Biochemist: The target is a putative LAGLIDADG homing endonuclease from Ignatiaceae.

Target sequence: MARAIPWEVYSVKTLVNSLILTDPLALAVWYLDDGTKRSDTESCRIATQSFSKEEHELLQNCFKQNFNISVQIEDWGRTKDGSISYSLAILSRGGNFKKFRDVIYDIVNAEVPSMLYKL

Starting minibinder: MRAILIAYMGELASSLPPNPEGKRRFRRKALRAYEMFRRRGRGMSREEKRRLMDEVIRIFLEAYEEALRIQ

Backbone model:
């Protein structure tokens, strides 16, 4: 079994700091690496299972404060120690996925159009 | 290592003046270097990936300075 390489030096503080940057490049790359578009809805998920519930709440607040995007924290199953892991979801409700797509669309379209299928 | 590179390129892009051309040229070069890291880093040892990361950071910094010069 190949071991996934975690965000080894990434604290939630580092990720939050990246999300408040004026240029959306970091958000776009994070999503391109760890995001998944759902094929039958206007929604997506971002793989954040390495963070605690509290760290997810910090990320959720960051999305709301900095982009006016309401993201959901979803139960993503159990770890080996029995604790719950979580992921972030950005749903179509409230136009939240559309807002997210609009933040990163121009970068993806201009620089990595082959990845537009993720939007 | 990915997280470090992602944060660094985002900070550099955000530090550029609001000139759209400079930002776009930086983003293009930074994304290509990051993709090279992802592509070439597959199968590398941790130490080899660190050396590759250092090369990518040098490319980020060169692209940043080039973007500043076109103001």

Structural biologist: All structures and binding changes here are computed by a prediction model, not measured.

Biochemist: Binder Met9, in helix 1, rests against the target's Leu25 and Val29. Is predicted binding preserved, improved, or reduced following Met9Leu?

Structural biologist: Preserved. Leucine keeps those contacts and adds target Ala26, while binder Ser14 loses a hydrogen bond to the backbone of target Asp23. Either greasy side chain seems to suit this patch. The starting sequence remains the working design.

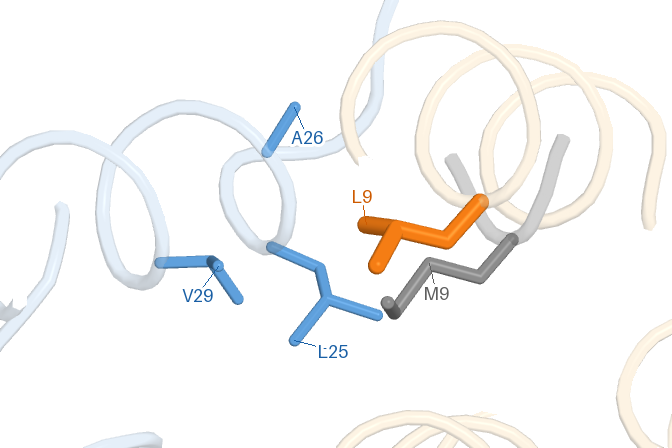
Met9Leu beside target Leu25, Ala26 and Val29, with the old side chain gray, the new one orange and target residues blue. Here and below, any dashes link polar atoms that lie close in one sampled model; only those that persist from model to model count as bonds in the text.

Biochemist: Binder Glu11, in helix 1, lies against target Leu21. Can you tell me whether Glu11Asn improves or worsens predicted binding?

Structural biologist: Neither; it looks neutral. Asparagine hydrogen-bonds to target Tyr10 instead, and binder Asp54 bonds to target Trp7, but binder Ser14 and Arg32 lose bonds to the target backbone. The changes may cancel, and the edit is left behind.

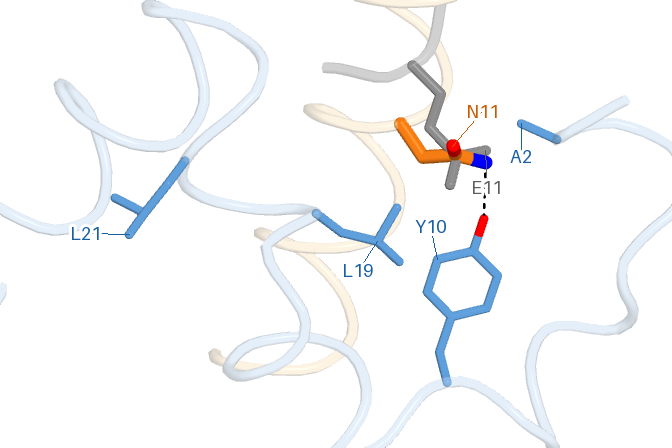
Glu11Asn with target Tyr10, Leu19 and Leu21.

Biochemist: Binder Arg24, in helix 2, only grazes target Glu111. Does the Arg24Tyr mutant enhance modelled binding?

Structural biologist: No, it reduces it, so arginine stays. Tyrosine grazes the same residue, and the contacts don't explain the drop. Losing a positive charge near that glutamate is one possibility.

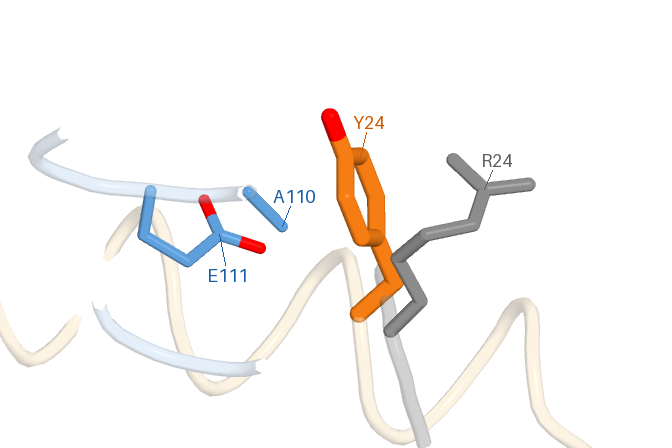
Arg24Tyr near target Ala110 and Glu111.

Biochemist: Binder Ala3, in helix 1, hardly reaches target Trp7, while Leu31, in helix 2, meets target Leu25 and Glu111. Can Ala3Leu+Leu31Val out-bind the working design?

Structural biologist: Yes, it is predicted to, and it becomes the working design. Leu3 reaches target Phe51, and binder Ala7 settles against target Leu15. Val31 retains only target Glu111, and binder Ser14 loses its bond to target Asp23. Extra hydrophobic burial at position 3 is a plausible cause, but neither edit is tested alone.

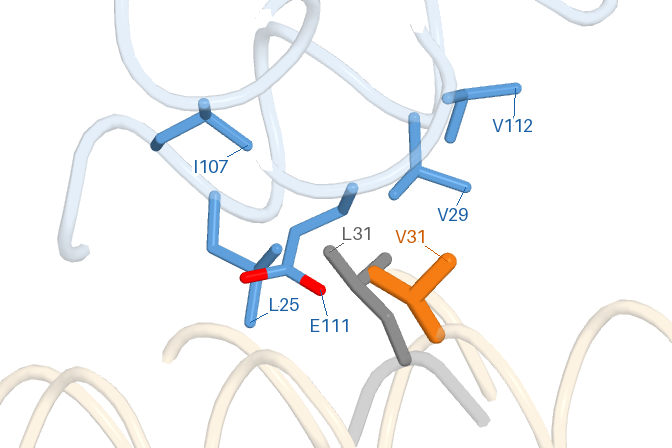
Leu31Val with target Leu25, Val29, Ile107, Glu111 and Val112.

Biochemist: In helix 2, binder Arg28 forms a salt bridge with target Glu111. Binder Tyr34 contacts target Val29 and Asp33, hydrogen-bonding to the latter. Does Arg28Lys+Tyr34Arg improve predicted binding?

Structural biologist: No, it makes it worse, and both edits are dropped. Lys28 scarcely reaches target Glu111, while Arg34 stays against target Val29 and forms a salt bridge with Asp33. That new ion pair may not repay the loss of the old one and of the aromatic ring.

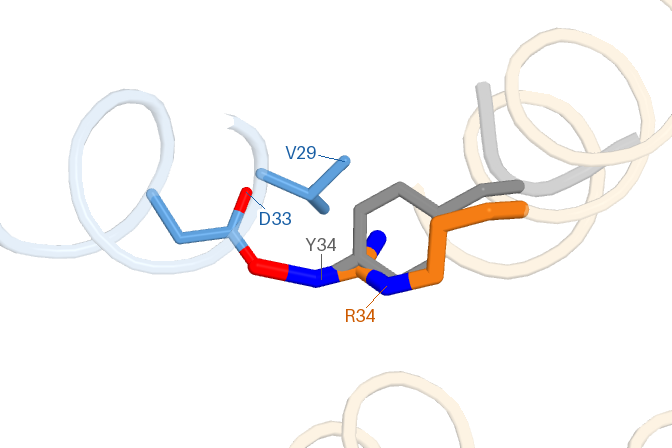
Tyr34Arg beside target Val29 and Asp33.

Biochemist: Also in helix 2, binder Arg24 skims target Glu111, and Phe26 leans on target Leu25. What happens to predicted binding following Arg24Asp+Phe26Lys?

Structural biologist: It is greatly reduced, and the mutant is discarded. The model cannot place it reliably, so new contacts are unknown. An acid near a glutamate and a charge against a leucine could each be costly.

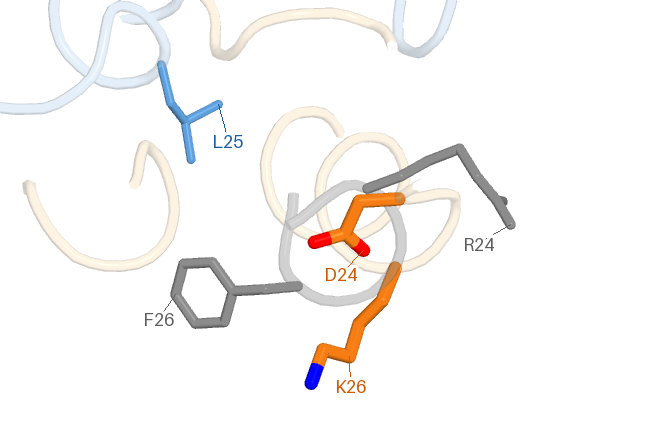
Arg24Asp+Phe26Lys overlaid on the working design's pose, with target Leu25.

Biochemist: Binder Ile4, in helix 1, touches target Trp7 and Leu15. Does Ile4Tyr improve or worsen modelled binding?

Structural biologist: Neither, so isoleucine stays. Tyrosine lies against target Trp7 and Tyr10 and hydrogen-bonds to the backbone of target Ile5. Binder Met1 and Arg50 gain contacts, while Ala7 and Ile57 lose some. The ring seems to redistribute the packing without improving it.

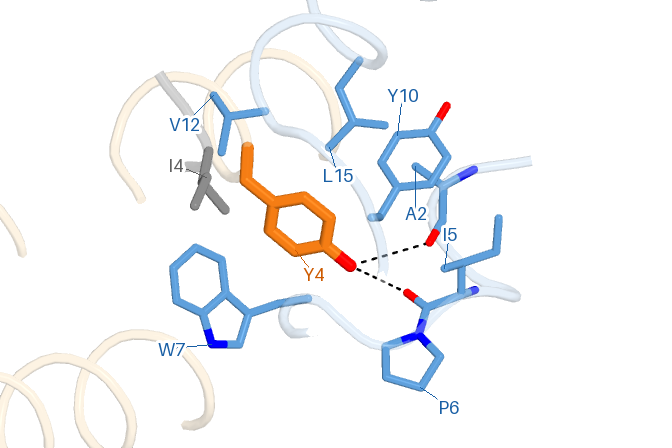
Ile4Tyr among target Ile5, Trp7, Tyr10 and Leu15.

Biochemist: Binder Leu3 sits against target Phe51. Binder Arg27, in helix 2, pairs with target Asp23 and lies along Leu25 and Ile107. Does the Leu3Asn+Arg27Phe mutant enhance predicted binding?

Structural biologist: No, it reduces it sharply and is not kept. No trustworthy arrangement emerges. A polar amide probably suits the target's phenylalanine poorly, and Phe27 cannot form a salt bridge, but their effects can't be separated.

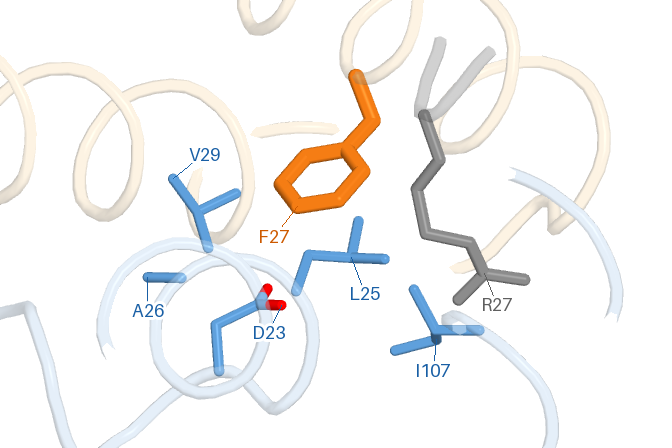
Arg27Phe with target Asp23, Leu25 and Ile107.

Biochemist: Again binder Leu3 starts against target Phe51, and binder Asp54, in helix 3, brushes target Trp7. Can Leu3Phe+Asp54Glu out-bind the working design?

Structural biologist: No, it ties in the prediction, and the working design stands. Phe3 contacts target Ile20 as well as Phe51, while Glu54 remains peripheral. Elsewhere, binder Ser14 gains a bond to target Asp23, but binder Lys23 loses its salt bridge there and Ala7 leaves target Leu15. Position 3 apparently has room for a larger hydrophobe.

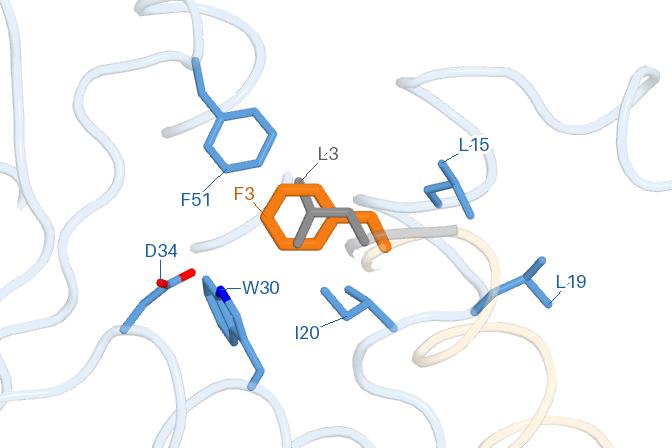
Leu3Phe with target Leu15, Ile20, Trp30 and Phe51.

Biochemist: Binder Ala30, in helix 2, is just within reach of target Leu25. Does Ala30Met improve predicted binding?

Structural biologist: No, it's roughly neutral and isn't adopted. Methionine contacts target Leu25, but binder Phe26 loses that contact, so one hydrophobe may simply replace another. Binder Glu11 and Ser14 also pick up contacts, without net benefit.

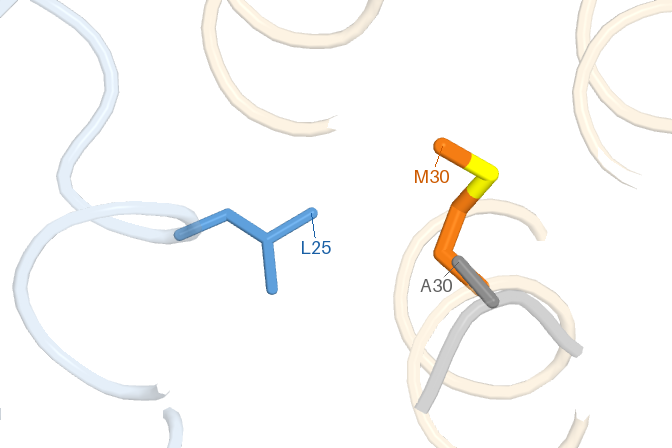
Ala30Met beside target Leu25.

Biochemist: Binder Tyr8, in helix 1, nestles against target Trp7 and Tyr10. Is modelled binding preserved, improved, or reduced following Tyr8Ala?

Structural biologist: Preserved, though the edit isn't carried forward. Alanine still touches target Tyr10, while binder Ala7 slips off target Leu15. The ring looks dispensable in this design, despite its aromatic neighbors.

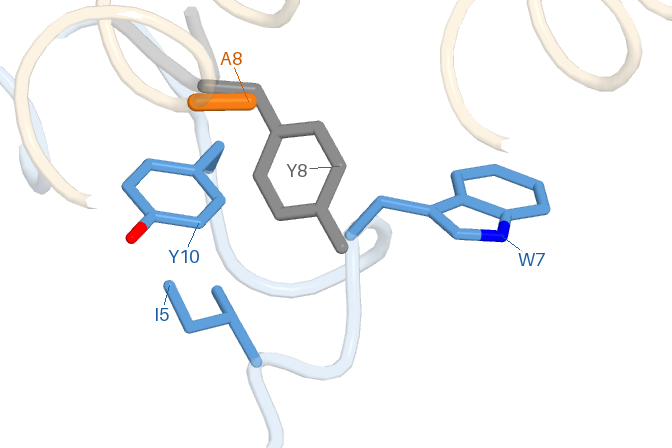
Tyr8Ala with target Ile5, Trp7 and Tyr10.

Biochemist: Binder Lys23, in helix 2, has a salt bridge to target Asp23, and Met53, in helix 3, touches target Trp7. Does Lys23His+Met53Tyr improve or worsen predicted binding?

Structural biologist: Neither, and the working design is unchanged. His23 makes no lasting contact, while Tyr53 keeps target Trp7. The lysine's salt bridge may contribute little, unless the tyrosine compensates.

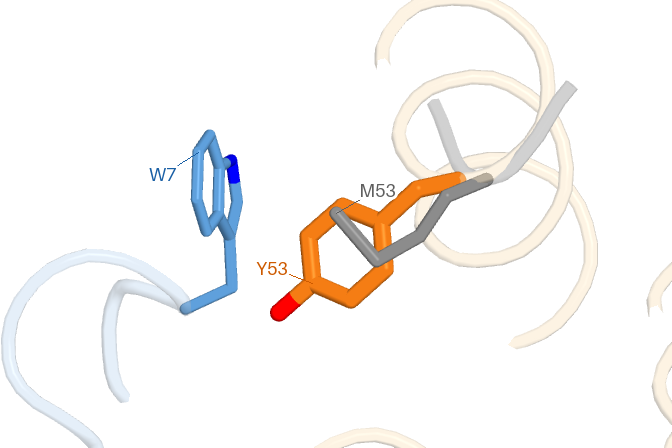
Met53Tyr beside target Trp7.

Biochemist: Back to binder Ala30 and its faint contact with target Leu25. Does the Ala30Trp mutant enhance predicted binding?

Structural biologist: No, it reduces it severely, so alanine stays. The mutant has no dependable binding pose. Since flexible methionine is tolerated here, the rigid, bulky indole probably fails to fit.

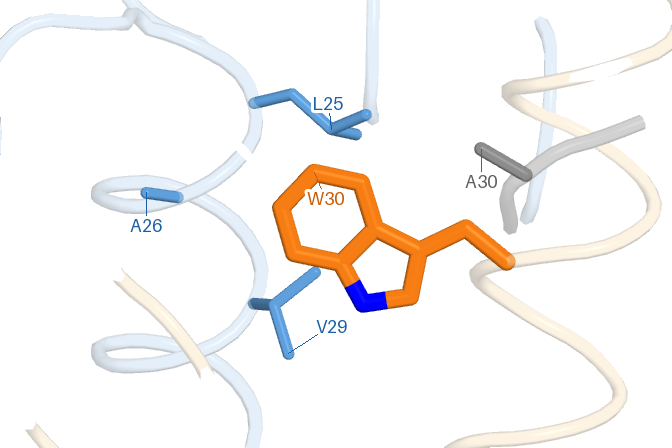
Ala30Trp with target Leu25, Ala26 and Val29.

Biochemist: In helix 1, binder Ala7 contacts target Tyr10 and Leu15, and Gly10 lightly touches target Thr22, Asp23 and Ala26. Can Ala7Val+Gly10Tyr out-bind the working design?

Structural biologist: No, it is predicted to fall far short and is set aside. Its position on the target is too uncertain to read contacts. Both edits add bulk where the helix approaches closely, so crowding is likely, though either could be responsible.

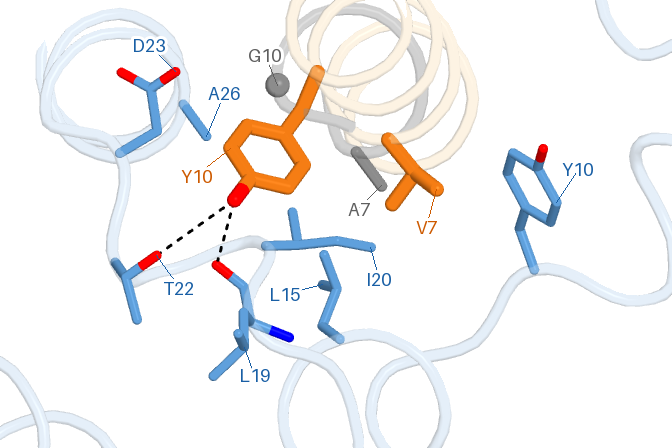
Ala7Val+Gly10Tyr with target Tyr10, Leu15, Thr22, Asp23 and Ala26.

Biochemist: Binder Ser14, in helix 1, now has only marginal contact with target Thr22 and Asp23. Does Ser14Ala improve predicted binding?

Structural biologist: Yes, and this mutant becomes the working design. Alanine only brushes target Leu21 and Asp23, and binder Ala7 loses target Leu15, so contacts don't explain the gain. Alanine may stabilize the helix, or spare the cost of partly burying an unpaired hydroxyl.

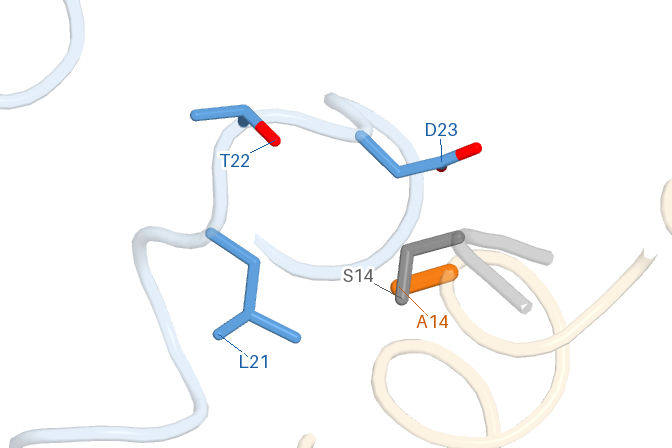
Ser14Ala near target Leu21, Thr22 and Asp23.

Biochemist: Binder Leu3 now touches target Leu15 and Phe51. Binder Tyr8 contacts target Ile5, Trp7 and Tyr10, hydrogen-bonding to the Ile5 backbone. How does predicted binding fare following Leu3Gly+Tyr8Leu?

Structural biologist: It is greatly reduced, and neither edit survives. Gly3 hardly meets target Leu15, Leu8 hardly meets target Tyr10, and binder Arg50 leaves target Trp7. Binder Arg27 does regain its salt bridge with target Asp23. Since Tyr8Ala is tolerated in the previous working design, I suspect the glycine, which removes packing and weakens helices, but this pair doesn't isolate it.

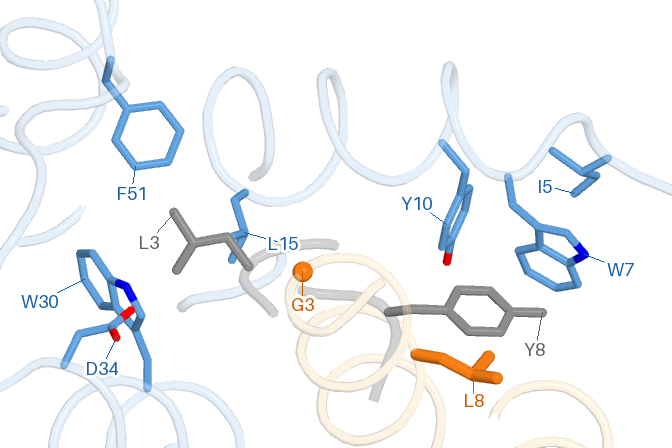
Leu3Gly+Tyr8Leu with target Ile5, Trp7, Tyr10, Leu15 and Phe51.

Biochemist: In helix 1, binder Arg2 forms salt bridges with target Asp33 and Asp34, while Ile6 sits among target Leu19, Ala26, Val29 and Trp30. Does Arg2Ile+Ile6Leu improve or worsen modelled binding?

Structural biologist: It worsens it considerably, so both original residues stay. Ile2 contacts target Phe51 instead of the aspartates, and Leu6 loses target Ala26. Binder Ala7 and Glu11 gain contacts, but Ala13, Phe26 and Arg28 lose packing. The missing salt bridges are a likely cause, although leucine's different branching could also shift the helix.

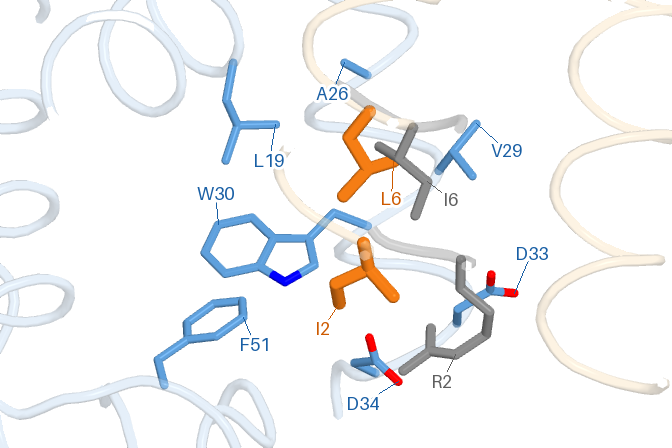
Arg2Ile+Ile6Leu with target Ala26, Trp30, Asp33, Asp34 and Phe51.

Biochemist: Binder Arg27 lies along target Leu25 and Ile107. Binder Arg28 rests on target Glu111, forms a salt bridge with it, and hydrogen-bonds to the target's Ala110 backbone. Does the Arg27Lys+Arg28Ser mutant enhance predicted binding?

Structural biologist: No, it reduces it steeply and is dropped. Lys27 keeps target Leu25 and pairs with Asp23, but loses Ile107. Ser28 makes only a hydrogen bond to target Glu111. Arginine's reach and broad charged tip probably suit this surface, though the edits remain confounded.

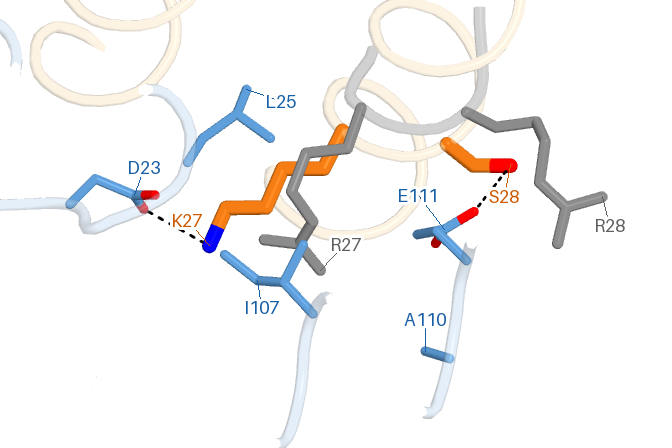
Arg27Lys+Arg28Ser with target Asp23, Leu25, Ile107, Ala110 and Glu111.

Biochemist: Binder Leu16, in a loop, has no persistent target contact. Can Leu16Ile out-bind the working design?

Structural biologist: No, the prediction is a tie, and leucine stays. Isoleucine also makes no stable contact, which probably explains why the swap matters so little.

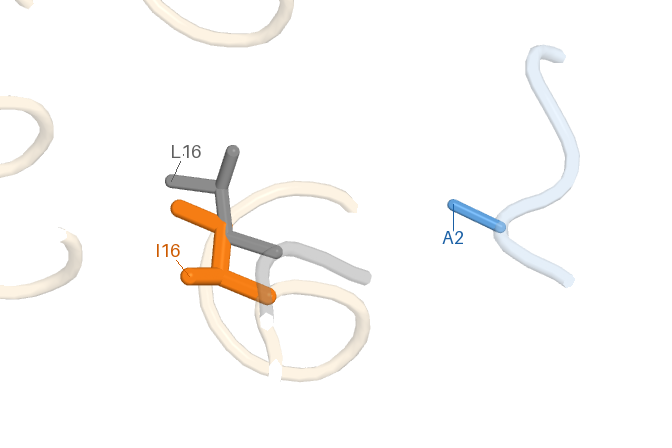
Leu16Ile with target Ala2.

Biochemist: Which design is best overall?

Structural biologist: The one carrying Ala3Leu+Leu31Val and Ser14Ala. Its predicted binding is far better than the starting design's, and its interface is modelled with confidence.

Final sequence: MRLILIAYMGELAASLPPNPEGKRRFRRKAVRAYEMFRRRGRGMSREEKRRLMDEVIRIFLEAYEEALRIQ

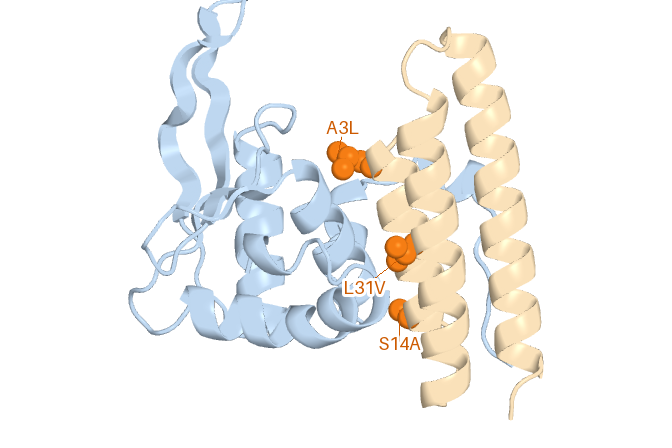
The final complex, with the target pale blue, the binder pale orange and side chains that differ from the start as orange spheres.

Biochemist: What does this target want from a binder?

Structural biologist: The predictions favor a close-fitting hydrophobic center with arginines at its edges. On binder helix 1, they favor leucine or phenylalanine at position 3 against target Phe51, Ile6 against target Val29 and Trp30, and methionine or leucine at position 9 against target Leu25. Small residues appear to suit binder positions 7 and 10, and alanine is preferred to serine at 14.

Around that center, binder Arg2, Tyr34 and Arg38 engage target Asp33, with Arg2 also reaching Asp34. Binder Arg28 pairs with target Glu111, which binder Val31 and Arg32 also contact. Binder Phe26 and Arg27 cover target Leu25, and helix 3 rests on target Trp7. Binder positions 4, 8, 11, 16, 23, 53 and 54 tolerate the swaps seen in the neutral mutants.

The predictions argue against tryptophan at binder position 30 and tyrosine at 24. With less certainty, because those edits come in pairs, they also disfavor bulk at 7 and 10, glycine or asparagine at 3, a charge at 26, and replacing the arginines at 2, 27 and 28.